The target was a bacterial YlxR family protein.

Target sequence: MSRRKILRRCVVCRRVGDREEFFRIVRKKDGELVFDPGFREFGRSAYICKRRECIEKVFRKRKLEKSLRVDSINKEIKEKLKKEMLTYIKEVKDEKTKSI

Starting nanobody (both chains numbered sequentially): QVQLVETGGGLVQPGGSLRLSCAASGFNFRRHIFGWARQVPGKGLEWVSYIFFAGVASYQDSVKGRFTISRDNAKSTVYLQMNSLKPEDTAVYYCATPRLGLPLFDDNDSWGQGTQVTVSS

Predicted starting complex, target first:
């Protein structure tokens, strides 16, 4: 998997990096949105830096909707995705501070 | 020390259902994400589903709509409800919790011993 970099761009800050550096949200053919951190789904994708600023901004001003070319996204789904992403980066940070 | 113990496997006919459980101990369950993987006979290990902290889940296409992953933080347990089972679902099913900050569902991490699911007519 990791022998070749697969470059992607954050939909918020436009930074380019290896896909492993981003969260991924996918719109499937049936219209379902899937949180796909394992890069296993097929469909139109939005990539977001694993940083608070990008996570917060992607859910503002219909940026996620525009990136995925959807009319609207359920508010409850957006809040759950945001919560999962923010919790993830907090837990990664806390895990690193345990390693002394 | 992380411990994961799977139960609920067994023999079932095509179209049947099983519910797998993964009892976790030795760590703060609420601060982890979990997944199920399966070892299909004659094939490699493949991921089936995962669940994040607040319950957002994802599924392999072949099980979507038939399998449901869930978690109960109060019981420190992850579940996999498997409906409409098919012979190709026959496998040893493993519960896993990846180490955060590393690639998810790769060579991470803590695994249970597995539970056999056999779907046969």
């Amino acid at each position: 998997m990791s022998r070749r970099k697969i470059l992607r761009r954050c939909v918020v800050c436009r930074r380019v990096g290896d896909r492993e550096e981003f969260f991924r949200i996918v719109r499937k053919k049936d219209g379902e949105l899937v949180f796909d951190p394992g890069f296993r789904e097929f469909g139109r994708s939005a990539y977001i830096c694993k940083r608070r600023e990008c996570i917060e901004k992607v859910f503002r001003k219909r940026k996620l909707e525009k990136s995925l070319r959807v009319d609207s996204i359920n508010k409850e789904i957006k809040e759950k995705l945001k919560k999962e992403m923010l919790t993830y980066i907090k837990e990664v940070k806390d895990e690193k501070t345990k390693s002394i | 020390q992380v411990q994961l113990v799977e139960t609920g496997g067994g023999l079932v006919q095509p179209g049947g259902s099983l519910r797998l459980s993964c009892a976790a101990s030795g760590f703060n369950f609420r601060r982890h994400i979990f997944g199920w993987a399966r070892q299909v006979p004659g094939k490699g290990l493949e991921w089936v589903s995962y669940i994040f902290f607040a319950g957002v889940a994802s599924y392999q296409d072949s099980v979507k709509g038939r399998f449901t992953i869930s978690r109960d933080n109060a019981k420190s347990t992850v579940y996999l409800q498997m409906n409409s089972l098919k012979p190709e679902d026959t496998a040893v099913y493993y519960c896993a919790t990846p180490r955060l900050g590393l690639p998810l569902f790769d060579d991470n991490d803590s695994w249970g011993q597995g539970t056999q699911v056999t779907v046969s007519s």

No binding measurements were involved here, and every structure and outcome is a computed prediction.

## Variant 1: F53N+L100H+P103L

F53N+L100H+P103L ranked far lower than the starting design, which remained the template. In that design, binder F53 had rested against target T87, Y88 and E91, L100 against target Y88 and E91, and P103 against target E20. The variant could not be placed reliably on the target. Losing the aromatic ring at position 53 was a plausible cause, although no mutation was isolated.

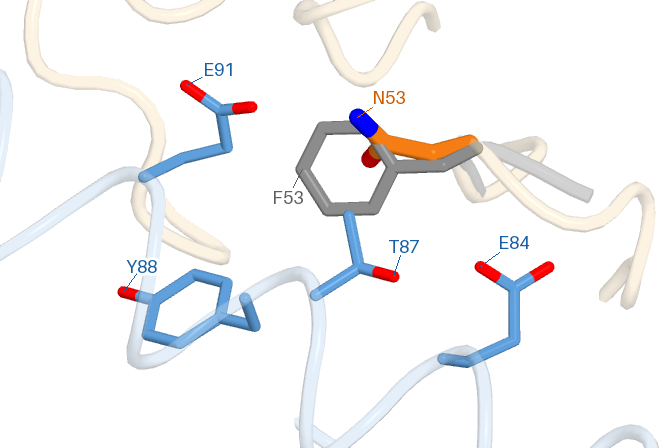
F53N overlaid on the template's pose near target E84, T87, Y88 and E91, with the old side chain gray, the new one orange and target residues blue. Here and below, any dashes link polar atoms that lie close in one sampled model; the text follows the consensus of the predictions, so the two can differ.

## Variant 2: Y59R+L100H+P103R

Y59R+L100H+P103R was favored by the calculation and became the template. Binder Y59 had only grazed target E41, whereas R59 formed a salt bridge with target E32. R103 replaced proline's packing against target E20 with a salt bridge and hydrogen-bonded to the backbone of target G38, despite the nearby positive charge of target R19. H100 made no consistent contact.

The pose shifted, and binder R31 lost its salt bridges to target E91 and D94. Pairing the new arginines with glutamates may have outweighed these losses, but the individual contributions could not be separated.

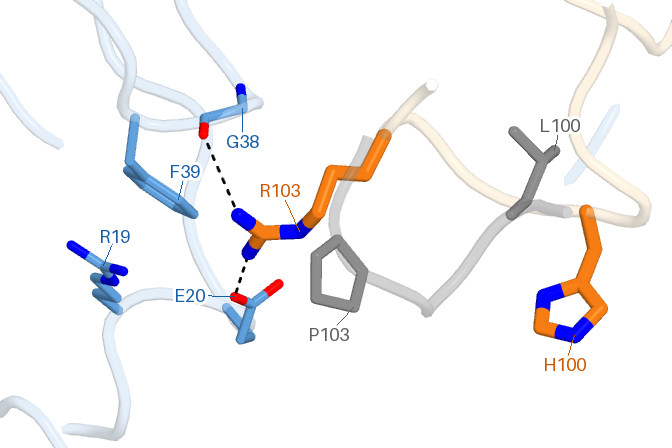
P103R and L100H, with the old binder overlaid on the new pose and target R19, E20, G38 and F39 drawn.

## Variant 3: S58P

S58P was strongly disfavored. Binder S58 had made only marginal contact with target V34 and E41, yet the variant had no dependable pose. Proline restricts the backbone and removes its amide hydrogen, so a distortion of CDR2 seemed likelier than the loss of an important contact.

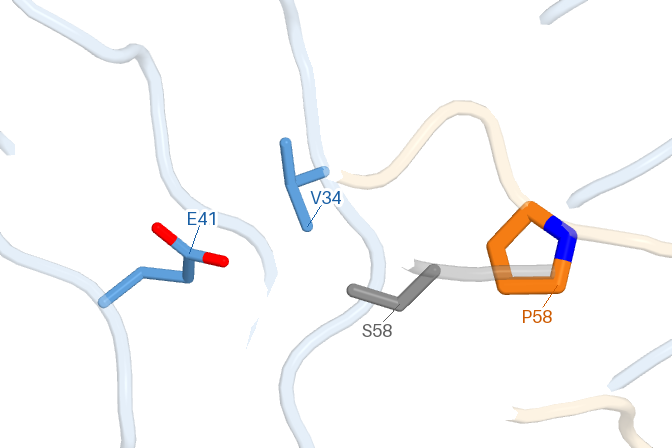
S58P overlaid on the template's pose beside target V34 and E41.

## Variant 4: R31D

R31D was expected to reduce affinity greatly. In CDR1, R31 had lain against target E91 and E95 and hydrogen-bonded to target S99 and the T97 backbone. Aspartate merely brushed target E91 and V92. A short, negative side chain probably lacked the reach for these interactions and was repelled by the glutamates.

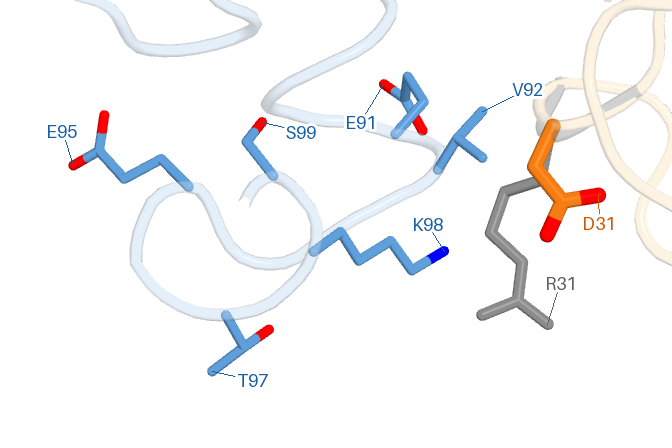
R31D near target E91, V92, E95, T97 and S99.

## Variant 5: F52M

With F52M, predicted binding was improved, and the mutation was carried forward. Methionine occupied the same patch as phenylalanine, formed by target F35, P37 and E84. Elsewhere, binder I33 gained contact with target P37, and binder W47 with target R40 and E41. Binder L102 left target P37, and the salt bridges from framework D61 and K64 to target K28 and E32 were lost. The flexible side chain may have let neighboring residues settle more closely, though its own contacts did not explain the gain.

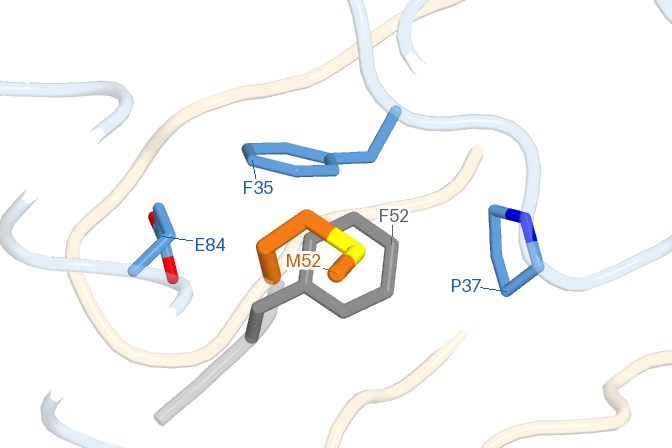
F52M against target F35, P37 and E84.

## Variant 6: Y50F

Y50F was inferior to the new template by the score. The hydroxyl-bearing Y50 of CDR2 had hydrogen-bonded to target E41 and the F35 backbone. Phenylalanine still lay against target F35 and P37 but made neither bond, and binder S58 also lost its hydrogen bonds to target K28 and E41. The hydroxyl thus appeared to support a polar network that a ring alone could not maintain.

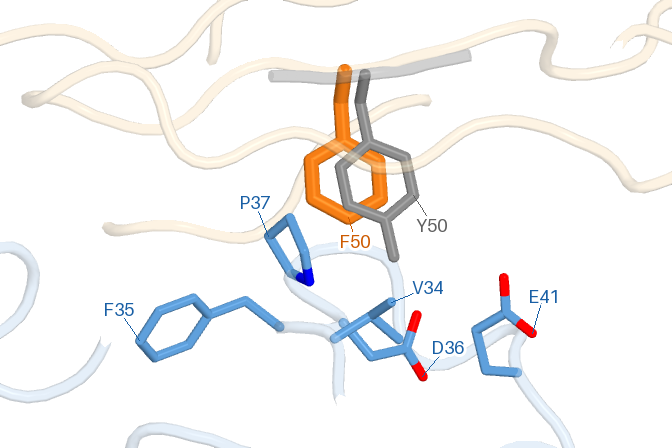
Y50F beside target F35, P37 and E41.

## Variant 7: F53Q+S58N+R103Y

The calculation strongly disfavored F53Q+S58N+R103Y, and no reliable complex emerged. In the template, binder F53 had covered target T87, Y88 and V92, S58 had bonded to target K28 and E41, and R103 had paired with target E20. Hydrophobic packing, hydrogen-bond geometry and charge were all at stake, so the cause remained unresolved.

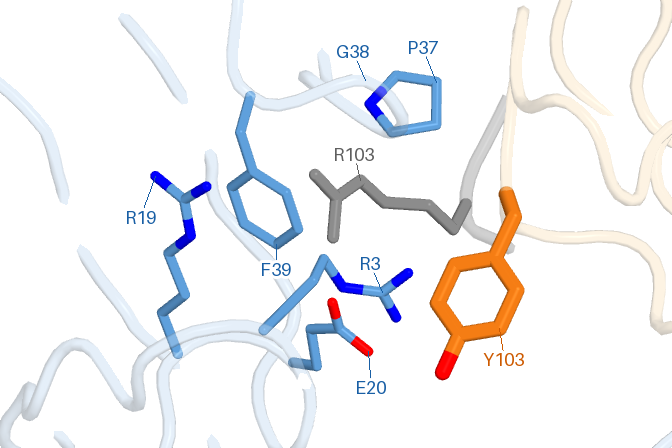
R103Y overlaid on the template's pose near target R3, R19, E20 and F39.

## Variant 8: A54V+G55Y+S58R

A54V+G55Y+S58R ranked far below the template. The backbones of binder A54 and G55 had hydrogen-bonded to target E84, while S58 had bonded to target K28 and E41. The variant's placement was uncertain. Enlarging these small CDR2 residues may have crowded the interface, and arginine could also have been repelled by target K28.

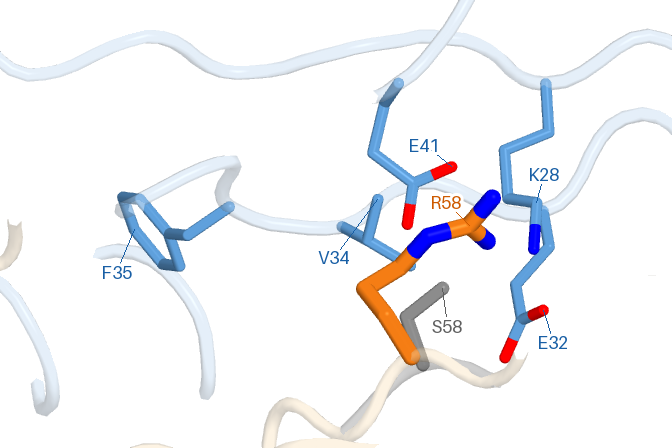
S58R overlaid on the template's pose near target K28, E32, V34 and E41.

## Variant 9: G55A

Predicted binding was sharply reduced by G55A alone. Glycine had contacted target E84 through its backbone, and adding just a methyl group left no trustworthy pose. Because glycine can adopt backbone angles unfavorable to other residues, it probably allowed CDR2 to turn around this glutamate. The same requirement could have accounted for variant 8.

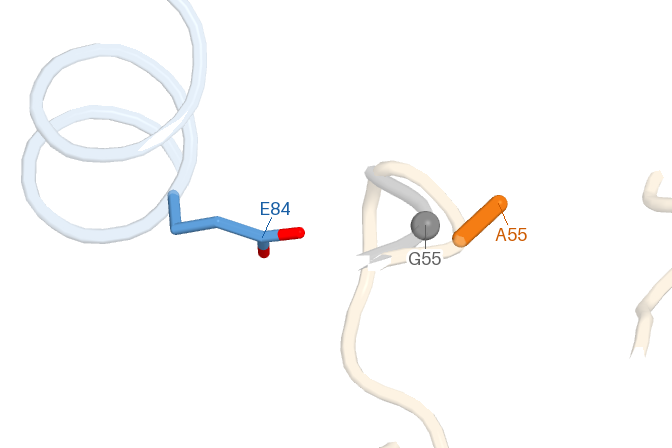
G55A overlaid on the template's pose at target E84.

## Variant 10: L104N

L104N was markedly inferior by the score. In CDR3, L104 had both nestled against target P37 and shared a backbone hydrogen bond with it. No convincing pose was found with asparagine, which is similar in size but polar. This suggested that the proline ring needed a nonpolar partner.

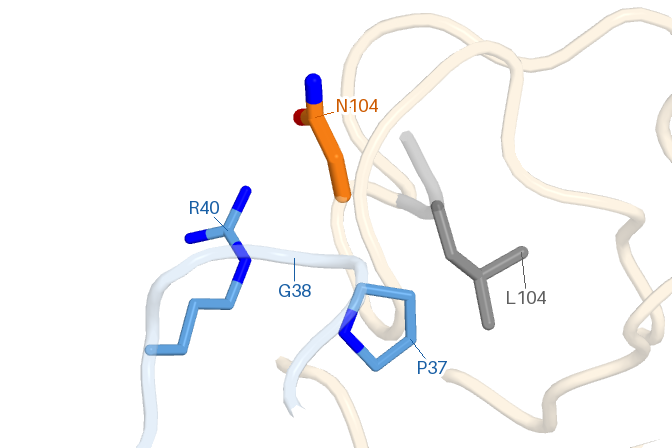
L104N overlaid on the template's pose near target P37, G38 and R40.

## Variant 11: I33W

A large reduction in affinity was expected for I33W. Binder I33, in CDR1, had touched target P37, which was also surrounded by binder Y50, M52 and L104. The variant could not be positioned with confidence, perhaps because this enclosed space had no room for an indole ring.

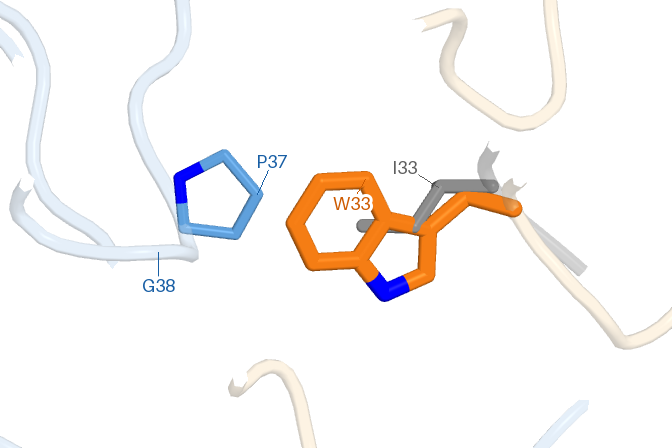
I33W beside target P37 and G38.

## Variant 12: A57P

A57P ranked far lower and yielded no well-defined complex. Binder A57 had scarcely reached target E32 and V34, so its contacts offered little explanation. As at neighboring position 58, proline may have been incompatible with the backbone conformation of CDR2.

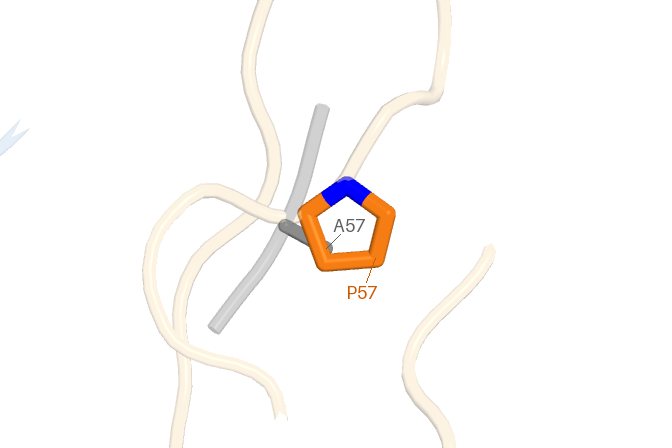
A57P overlaid on the template's pose, with no target residue close enough to be drawn.

## Variant 13: M52F+V56Y+R59Y

M52F+V56Y+R59Y was disfavored by the calculation. Binder F52 kept methionine's contacts, while Y56 gained a hydrogen bond to the backbone of target F35 but lost valine's contact with target K80. Y59 gave up the salt bridge to target E32, which paired with binder K64 instead. The result was consistent with undoing the gain from F52M, although the other mutations may have contributed.

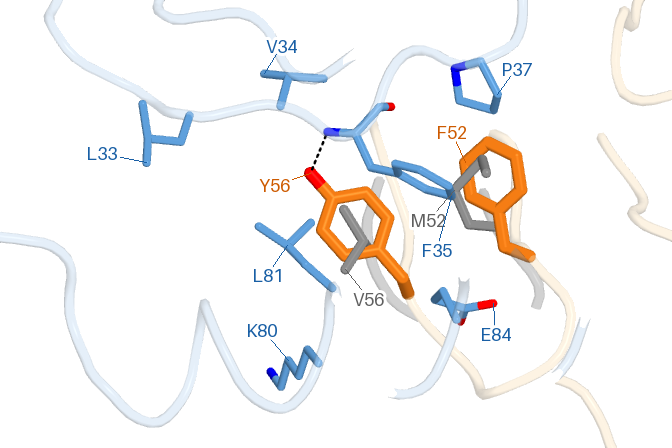
V56Y and M52F near target F35, P37, K80 and E84.

## Variant 14: L102F+R103W+L104S

For L102F+R103W+L104S, predicted binding was greatly reduced. This CDR3 segment had met target F23 and Y88 through L102, target E20 through R103, and target P37 through L104. Without a credible pose, the new contacts could not be assessed. A polar residue at position 104 recalled variant 10, but added bulk and lost charge were also possible causes.

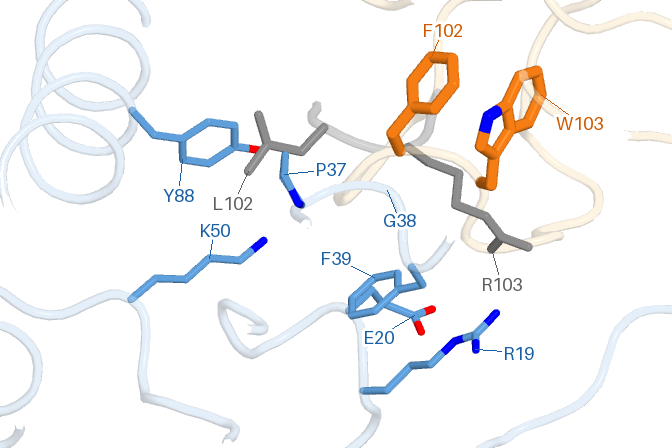
R103W and L102F near target E20, P37, F39 and Y88.

## Variant 15: G55L+R59K+R103Q

G55L+R59K+R103Q was far inferior by the score, and its binding mode was unresolved. Lysine preserved the charge with which binder R59 had engaged target E32, whereas glutamine could not reproduce the salt bridge to target E20. Given the result for G55A, replacing the glycine beside target E84 may have been sufficient by itself.

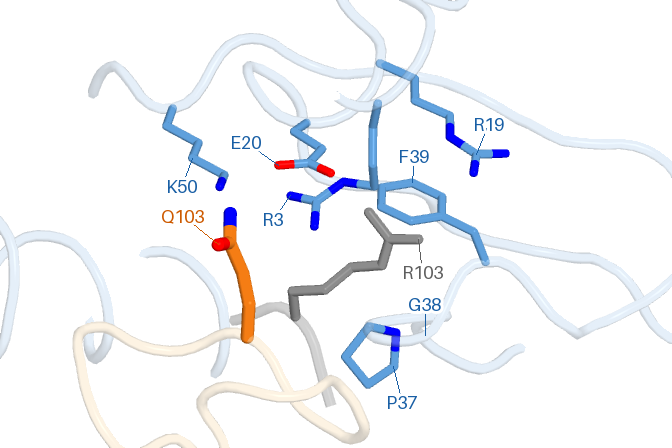
R103Q overlaid on the template's pose near target R3, R19, E20 and F39.

## Variant 16: R103I

R103I ranked lower than the template. Isoleucine stayed in contact with target E20 and F39 and avoided arginine's proximity to the like charges of target R3 and R19. However, the salt bridge to target E20 disappeared, as did the packing of binder A54 against target E84. The charge pair therefore seemed to be worth more than the repulsion it brought.

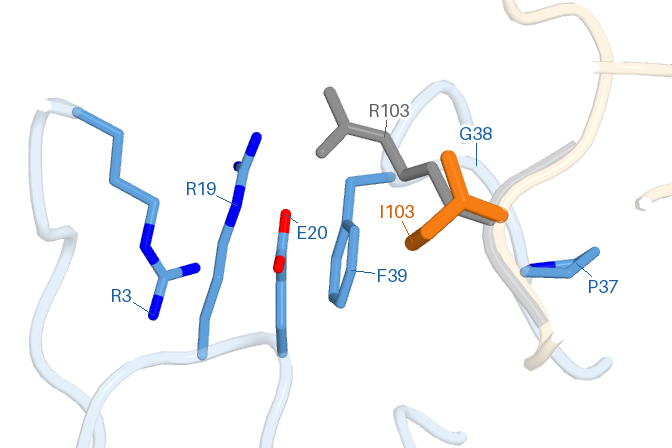
R103I among target R3, R19, E20 and F39.

## Variant 17: A54L

A54L was expected to enhance affinity and was retained. Like alanine, leucine sat against target K83 and E84 and kept the backbone hydrogen bond to E84. With no new partners to explain the gain, a reasonable inference was that the larger side chain covered more of the aliphatic portions of these helical residues.

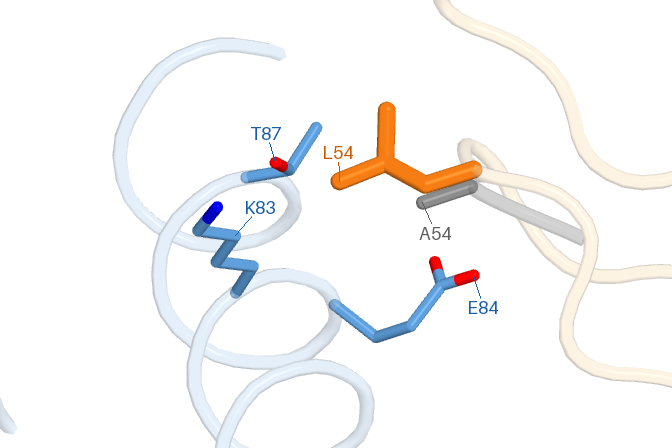
A54L beside target K83, E84 and T87.

## Requirements of the target

The best design overall carried F52M+A54L+Y59R+L100H+P103R. It ranked far higher than the starting nanobody, and its interface was predicted with confidence.

Final sequence: QVQLVETGGGLVQPGGSLRLSCAASGFNFRRHIFGWARQVPGKGLEWVSYIMFLGVASRQDSVKGRFTISRDNAKSTVYLQMNSLKPEDTAVYYCATPRHGLRLFDDNDSWGQGTQVTVSS

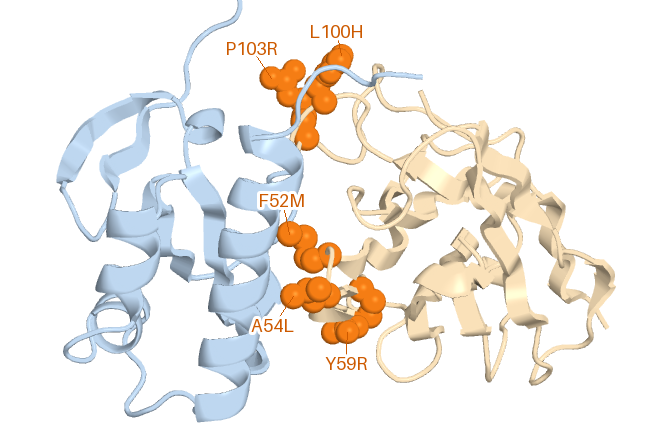
The final complex, with the target pale blue, the binder pale orange and side chains that differ from the start as orange spheres.

The predictions favored a binder that enclosed target F35 and P37 in a largely hydrophobic cluster formed by I33, Y50, M52 and L104. Methionine was preferred to phenylalanine at position 52, and tyrosine at position 50 added hydrogen bonds. Along the target's helix, the backbone of binder residues 53 to 56 held E84, with leucine favored at 54 and glycine at 55. Binder F53 and L102 lay against target Y88, although neither was tested alone.

Around this core, the calculation favored positive side chains facing target glutamates: binder R31 at E91 and E95, R103 at E20 and, on evidence from combined mutations only, R59 at E32. The changes to avoid, according to the predictions, were replacing binder G55, placing proline at 57 or 58, tryptophan at 33 or a polar residue at 104, removing the hydroxyl at 50, reversing the charge at 31 and neutralizing it at 103.